The antibody Fv described here covered a largely helical surface of HicA, the toxin of a bacterial toxin-antitoxin pair. That surface joined the N-terminal helix, a second helix bearing tyrosine and leucine side chains, a short acidic loop and a stretch near the C-terminus. All structures and binding outcomes below were computed, and none was measured.

Target sequence: MSARKHRHTLETIFAHPVSTNLDWKAVEHLVEYLGFEIEITKNNHAKIKAEDGSEVVVILPHHGSAIQSKDEVMKLRHFLEAQGIAPDSFEK

Starting design: VH: QVQLVQSGAEVKKPGASVKVSCKAFGYTFIKYIIHWVRQAPGQGLEWVGWIVPKTGTTNYAQKFQGRVTMTRDTSISTAYMELSRLRSDDTAVYYCARFNINYFALDIWGQGTMVTVSS VL: DIQMTQSPSSVSASVGDRVTIACRASESTDSDVNWYQQRPGKAPQLLIYATDDLMSGVPSRFSGSGSGTDFTLTINSLQPEDFATYYCQQLHKGRLTFGGGTKLEIK

Here is the predicted structure of the unmutated complex.
Amino acid sequence: MSARKHRHTLETIFAHPVSTNLDWKAVEHLVEYLGFEIEITKNNHAKIKAEDGSEVVVILPHHGSAIQSKDEVMKLRHFLEAQGIAPDSFEK
Amino acid sequence: QVQLVQSGAEVKKPGASVKVSCKAFGYTFIKYIIHWVRQAPGQGLEWVGWIVPKTGTTNYAQKFQGRVTMTRDTSISTAYMELSRLRSDDTAVYYCARFNINYFALDIWGQGTMVTVSS
Amino acid sequence: DIQMTQSPSSVSASVGDRVTIACRASESTDSDVNWYQQRPGKAPQLLIYATDDLMSGVPSRFSGSGSGTDFTLTINSLQPEDFATYYCQQLHKGRLTFGGGTKLEIK
Repeated sequence: MSARKHRHTLETIFAHPVSTNLDWKAVEHLVEYLGFEIEITKNNHAKIKAEDGSEVVVILPHHGSAIQSKDEVMKLRHFLEAQGIAPDSFEK
Repeated sequence: QVQLVQSGAEVKKPGASVKVSCKAFGYTFIKYIIHWVRQAPGQGLEWVGWIVPKTGTTNYAQKFQGRVTMTRDTSISTAYMELSRLRSDDTAVYYCARFNINYFALDIWGQGTMVTVSS
Repeated sequence: DIQMTQSPSSVSASVGDRVTIACRASESTDSDVNWYQQRPGKAPQLLIYATDDLMSGVPSRFSGSGSGTDFTLTINSLQPEDFATYYCQQLHKGRLTFGGGTKLEIK
């Protein structure tokens, strides 16, 4: 997946107002590209883990491909910020 | 102006350790991952690892695992790389560089620190 | 793990020439490539990101292209200040890999 697609995914994660249409497969590709581990649980949750053992659990959509919950998007955003991953446009 | 300023050149004997510093200016230090890259004389660039300044999380290239330690002091916007049990083939210029997520690339580099290991 | 192979290792060219530098990944990662310029005695500078996007201030005579395992950097109408070593680089699973470098010498 190209860097432009990854950048778009980051912009969606950090969008104002908070997105209700965040494609999970794009998120999965982005976090793998950045070196995070992903584990999908039985309950359709994605556990994203950093090298330091910190993690976030995102509830995946049962239908469609998009995360529609603002709370889930914000959990992902906060995790990425803690890992030094935030686009410059987020600060403007 | 955004820049990374590194400590001065070091001359070490085999078996010693060296600690190189990298101070950030003009941007929010804890928002960007810092990478370390070295270059032996006349050779190419070699990735050593990175540190997340906010958390101190590190990731080291396998070649350096067990010999390199990366740390930071967020109160003075400074990252450090320490390399132990030095060998003559560790002689290199050591660069710190800022990882910018907008480019997925190293957009700002320090001036480099020459570390010479000789008996 | 990904290896990046650059060719040629060095090239001599004249001012005004067109120069093409190749970079090959040992396997397709579906990832882009970045290019750095390093002038003698200086730190590397990011030149191109995302395979073909020029950093601000980089002259339009520079261009990048490629996909899969094969990437190129092209300099149209070579200038004296382009005398440098060029490195390709790929990010894969949070780790960086650099090509071996291509030294561009001006005749």

Residues were numbered sequentially along each chain, without an antibody numbering scheme, and binder residues are marked VH or VL. In the starting model, CDR-H3 lay against a mostly nonpolar patch around target Leu10 and Leu34, while VL met the target's N-terminus and its Tyr33. Each step made one mutation in the template, meaning the best design up to that point.

Given tryptophan in place of VL Asp30, the first variant was expected to roughly equal the template in binding HicA. This CDR-L1 position formed a hydrogen bond with target Met1 both before and after. The bond ran between the two backbones, which probably explained why so different a side chain was tolerated. The mutation was not kept.

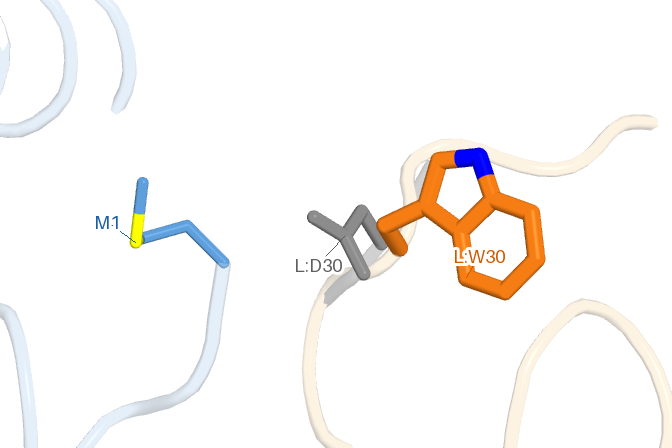
Tryptophan in place of VL Asp30 beside target Met1, with the old side chain gray, the new one orange and the target blue. Here and below, any dashes link polar atoms that lie close in one sampled model; the text counts only contacts that most of the models share.

With leucine in place of VH Phe104, the predicted interaction was severely undermined. The phenylalanine, in CDR-H3, had rested against Ala3, His6, Arg7 and Leu10 on one target helix and Leu30, Tyr33 and Leu34 on another. The variant could not be placed reliably on the target, so its contacts were unknown. Leucine is also nonpolar, but it may have lacked the reach and flat face needed to bridge the helices. Phenylalanine stayed.

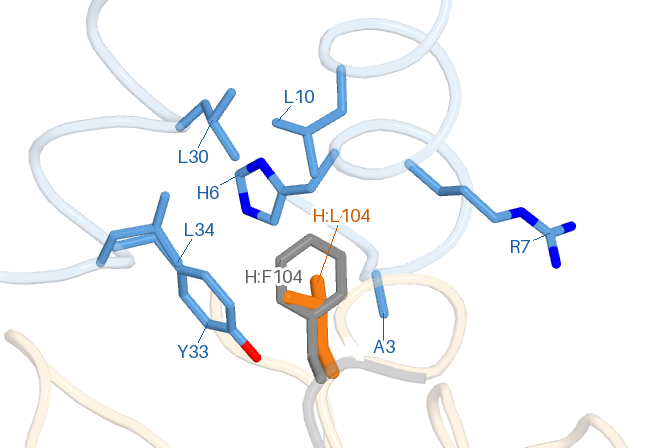
Leucine in place of VH Phe104, among target residues including His6, Leu10, Tyr33 and Leu34.

In the variant with glutamate in place of VL Asp52, modelled recognition of the target was about equal to the template's. The CDR-L2 aspartate had formed a salt bridge with target Arg4, whereas the longer glutamate only grazed it. Neighbouring VL Asp53 also paired with that arginine and may have cushioned the loss. The template was unchanged.

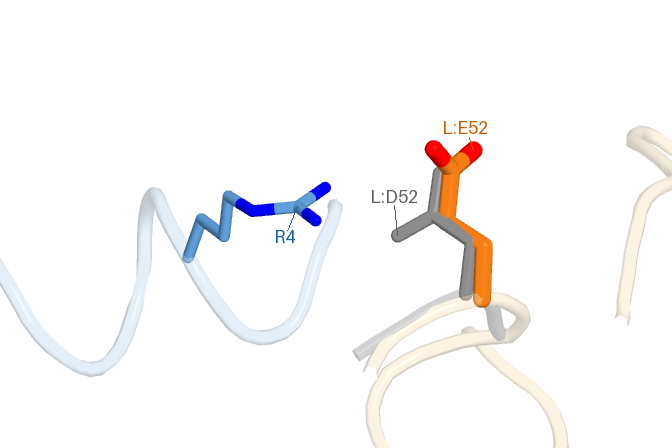
Glutamate in place of VL Asp52, shown with target Arg4.

For the variant with phenylalanine in place of VH Tyr32, the predicted strength of binding persisted. Removing the hydroxyl from this CDR-H1 residue removed its hydrogen bond to target Asp88, but the ring lay against that same residue. Either the bond contributed little, as is common where water competes for polar groups, or the ring contact made up for it. Tyrosine was retained.

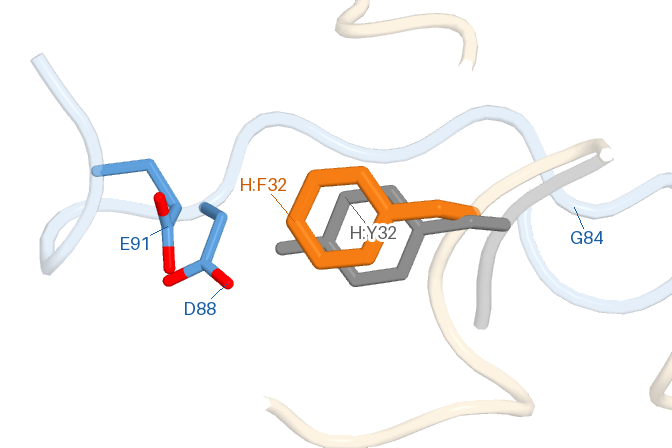
Phenylalanine in place of VH Tyr32, shown with target Gly84, Asp88 and Glu91.

Threonine in place of VL Asp30, set against the template, was computed to be about equivalent. It preserved the main-chain pairing with target Met1 and added a hydrogen bond to that residue's backbone. Chain ends are often mobile, which might explain why a further bond there brought no clear gain. The mutation was set aside.

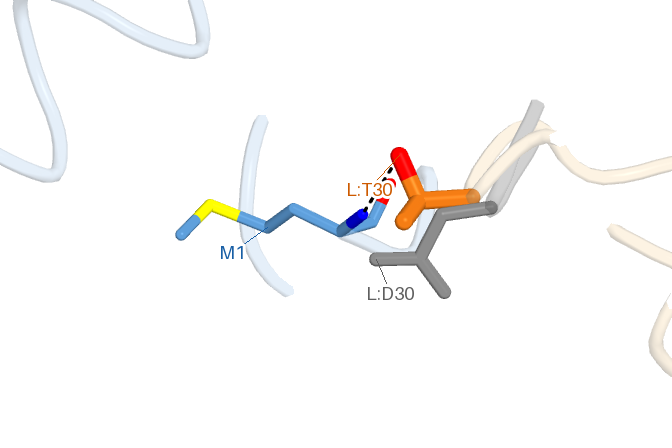
Threonine in place of VL Asp30, shown with target Met1.

With arginine in place of VL Leu91, the predicted binding outlook was strongly negative. The CDR-L3 leucine had leaned on target Tyr33, whose backbone was also held by the backbones of VL Lys93 and VL Gly94. No dependable arrangement of the complex emerged for the variant. A long, charged side chain plausibly fitted poorly in this close nonpolar contact, and the template kept its leucine.

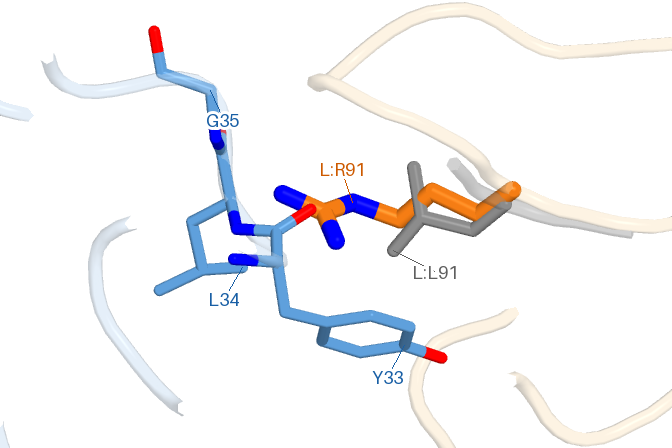
Arginine in place of VL Leu91, with the variant superimposed on the template's pose near target Tyr33, Leu34 and Gly35.

Given isoleucine in place of VH Phe104, the next variant was expected to fall short of the template in binding. Isoleucine still met target Ala3, Arg7 and Tyr33, but no longer lay against His6, Leu10, Leu30 or Leu34. The shorter, branched side chain apparently could not reach the leucines that the ring had covered. It was not carried forward.

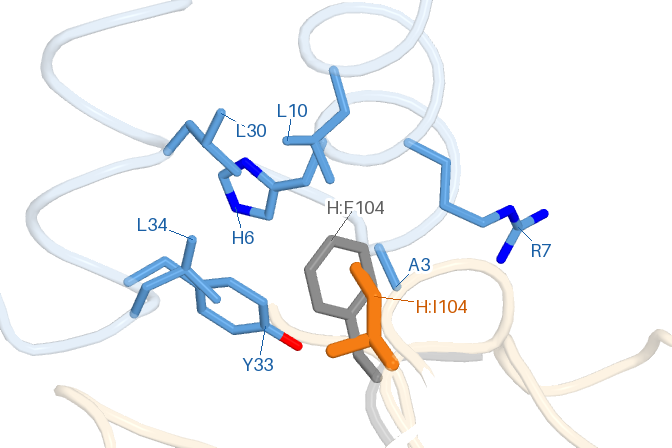
Isoleucine in place of VH Phe104, among target residues including Ala3, Arg7, Leu30 and Tyr33.

With isoleucine in place of VL Asp32, the predicted interaction was largely undisturbed in strength. The CDR-L1 aspartate had touched target Ser2 and hydrogen-bonded to the backbone of Ala3, while isoleucine settled against target Ser2, Ala3 and Tyr33. Elsewhere, VH Asn102 exchanged its hydrogen bond to target Asp88 for a backbone hydrogen bond to target Arg7. VH Phe104 lost contact with target Ala3, and VL Asp30 lost its bond to target Met1. Gains and losses seemed to cancel, and the template stood.

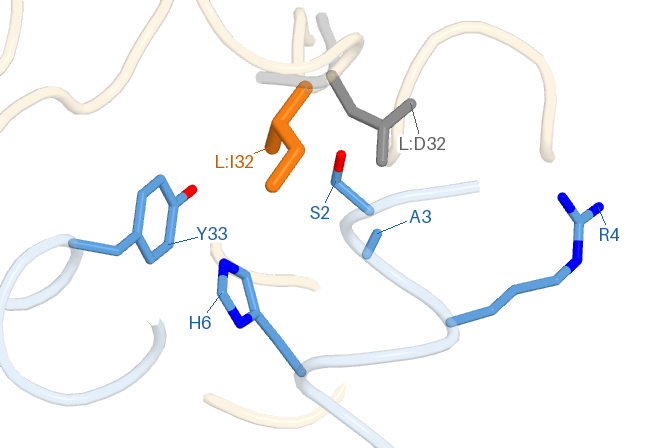
Isoleucine in place of VL Asp32, shown with target Ser2, Ala3, Arg4, His6 and Tyr33.

In the variant with tyrosine in place of VH Phe104, computed recognition of HicA was far poorer than in the template. This step gave no trustworthy binding geometry from which to read new contacts. Tyrosine differs only by a hydroxyl, so the result suggested that the space between the target helices had little room for an added polar group. Phenylalanine remained.

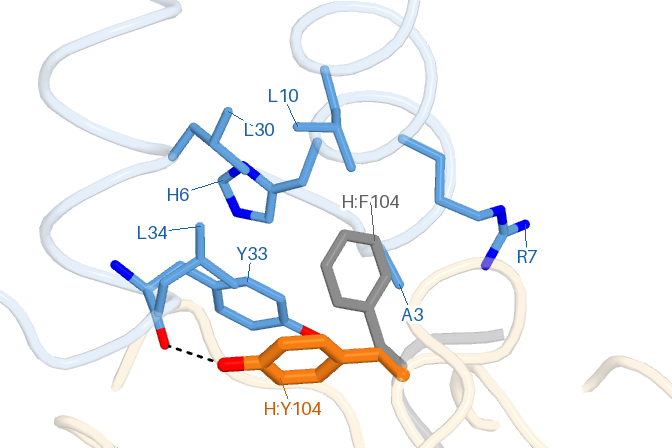
Tyrosine in place of VH Phe104, among target residues including His6, Leu10, Leu30 and Leu34.

For the variant with asparagine in place of VL Ser31, the predicted strength of binding grew. The CDR-L1 serine had scarcely reached target Tyr33, and the larger asparagine rested against it. Fuller coverage of that tyrosine probably accounted for the gain, which came even though VH Asn102 lost its hydrogen bond to target Asp88. This variant became the template.

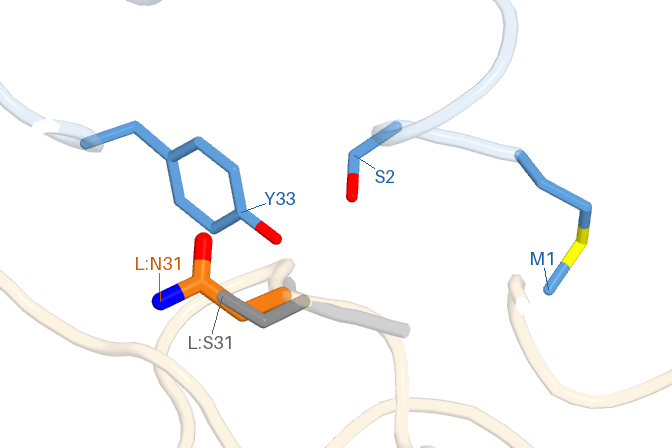
Asparagine in place of VL Ser31, shown with target Met1, Ser2 and Tyr33.

Asparagine in place of VL Asp30, compared with the new template, was predicted to bind about equally well. In that template the aspartate only brushed target Ser2. Asparagine restored the main-chain hydrogen bond with target Met1, and VH Lys31 came into contact with target Asp88. These additions brought no evident advantage, so the mutation was dropped.

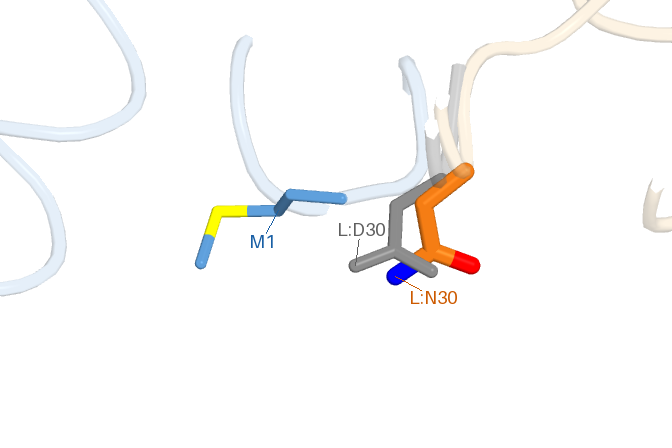
Asparagine in place of VL Asp30, shown with target Met1.

With asparagine in place of VH Lys54, the modelled binding outlook was positive. The CDR-H2 lysine had made only glancing contact with target Glu81 and formed no salt bridge, despite their opposite charges. Asparagine instead made a hydrogen bond to the backbone of target Ala82. A short amide with a definite partner likely suited this helix end better than a long, flexible side chain. The mutation joined VL Asn31 in the template.

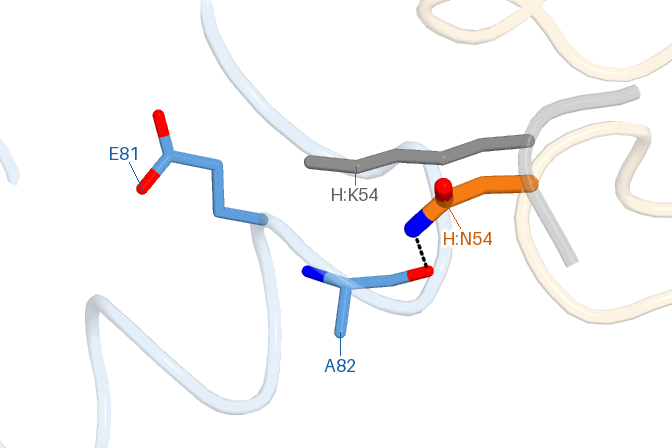
Asparagine in place of VH Lys54, shown with target Glu81 and Ala82.

Given tyrosine in place of VH Phe104, now on the updated template, the variant was expected to fall far short in binding. This time its contacts could be read. The tyrosine formed a hydrogen bond to the backbone of target His6 and lay against His6, Leu30, Tyr33 and Leu34, but lost the contacts with target Ala3, Arg7 and Leu10. Accommodating the hydroxyl may have shifted the ring, at a cost the new bond could not repay. The template was left as it was.

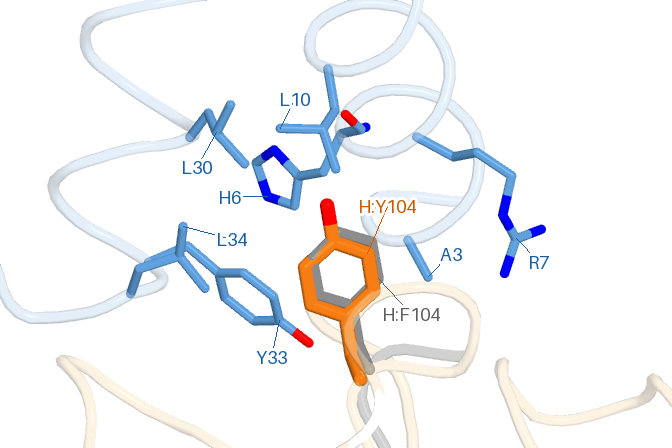
Tyrosine in place of VH Phe104, among target residues including Ala3, His6, Arg7 and Leu10.

Due to tryptophan in place of VH Thr55, the predicted interaction was undermined. The CDR-H2 threonine had sat at the fringe of target Asp52, Ala82 and Gln83. Tryptophan pressed against target Ala82 and hydrogen-bonded to its backbone, while VH Asn54 lost its own bond to that backbone. The bulky ring seemed to have gained its contact by displacing a more useful one. Threonine was kept.

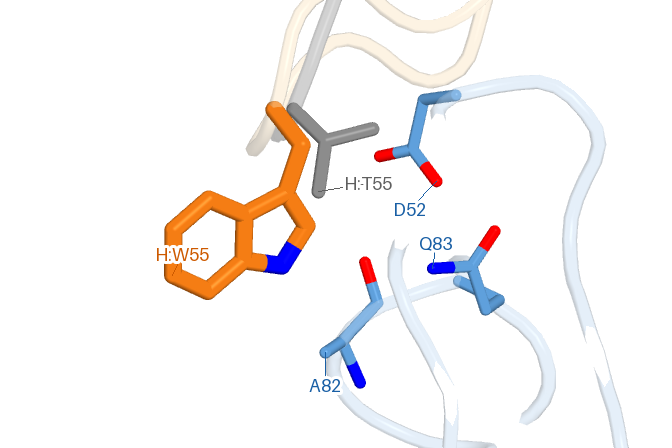
Tryptophan in place of VH Thr55, shown with target Asp52, Ala82 and Gln83.

In the variant with valine in place of VH Ile101, predicted recognition of the target improved over the template. Both side chains at this CDR-H3 position touched target Leu10, Ile85 and Pro87, but valine gave up Leu34 and picked up Ala86. Being one carbon smaller, it may have nestled more easily against the target's C-terminal loop, although the exchange of contacts did not by itself explain the gain. The mutation entered the template.

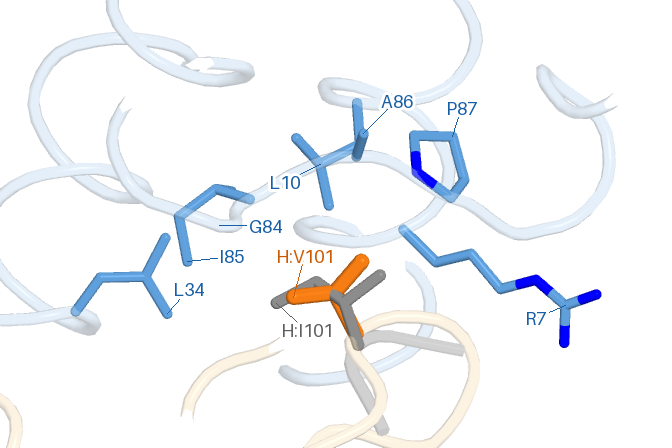
Valine in place of VH Ile101, among target residues including Leu10, Leu34, Ile85, Ala86 and Pro87.

For the variant with tyrosine in place of VL Asp30, the computed strength of binding stayed about the same. The aspartate had hardly met target Ser2, and tyrosine made the main-chain hydrogen bond with target Met1 seen in earlier steps. That bond needed no particular side chain, so the ring appeared to add little. The mutation was not adopted.

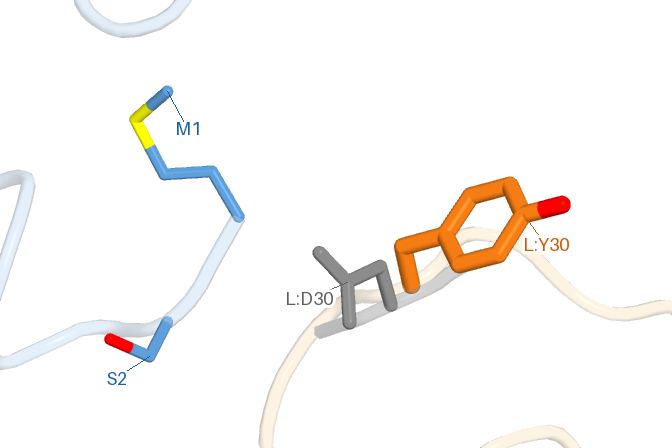
Tyrosine in place of VL Asp30, shown with target Met1 and Ser2.

The best design overall carried asparagine in place of VL Ser31, asparagine in place of VH Lys54 and valine in place of VH Ile101. It was predicted to bind far better than the starting design, and its interface was modelled with confidence.

Final design: VH: QVQLVQSGAEVKKPGASVKVSCKAFGYTFIKYIIHWVRQAPGQGLEWVGWIVPNTGTTNYAQKFQGRVTMTRDTSISTAYMELSRLRSDDTAVYYCARFNVNYFALDIWGQGTMVTVSS VL: DIQMTQSPSSVSASVGDRVTIACRASESTDNDVNWYQQRPGKAPQLLIYATDDLMSGVPSRFSGSGSGTDFTLTINSLQPEDFATYYCQQLHKGRLTFGGGTKLEIK

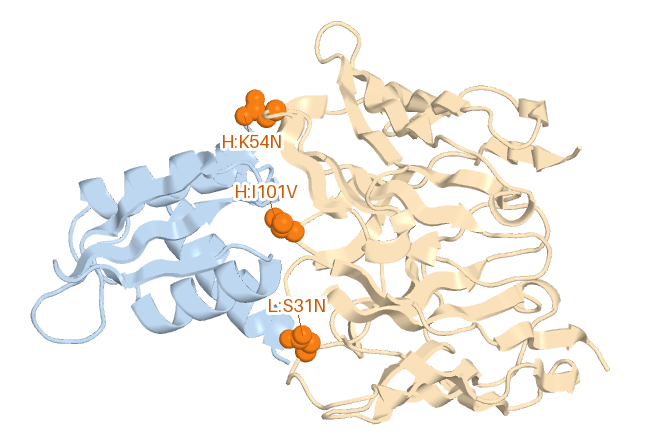
The whole final complex, with HicA pale blue, the Fv pale orange and the side chains of VL Asn31, VH Asn54 and VH Val101 as orange spheres.

Taken together, the predictions favored a closely fitted nonpolar centre: phenylalanine at VH 104 between the target helices, valine over isoleucine at VH 101 against target Leu10 and the Ile85 to Pro87 loop, and leucine at VL 91 on target Tyr33. Around that centre they favored small amides with a partner in reach, namely VL Asn31 against target Tyr33 and VH Asn54 bonded to the backbone of target Ala82. The best design also kept the backbone bonds from VL Lys93 and VL Gly94 to target Tyr33, and the salt bridges from VL Asp52 and VL Asp53 to target Arg4.

VL 30 accepted every side chain tried without clear benefit, and VL 32, VL 52 and VH 32 each tolerated the one alternative tested. The predictions argued against leucine, isoleucine or tyrosine at VH 104, arginine at VL 91 and tryptophan at VH 55. On this surface they favored an added hydrogen bond only where it left the neighbouring packing and bonds intact.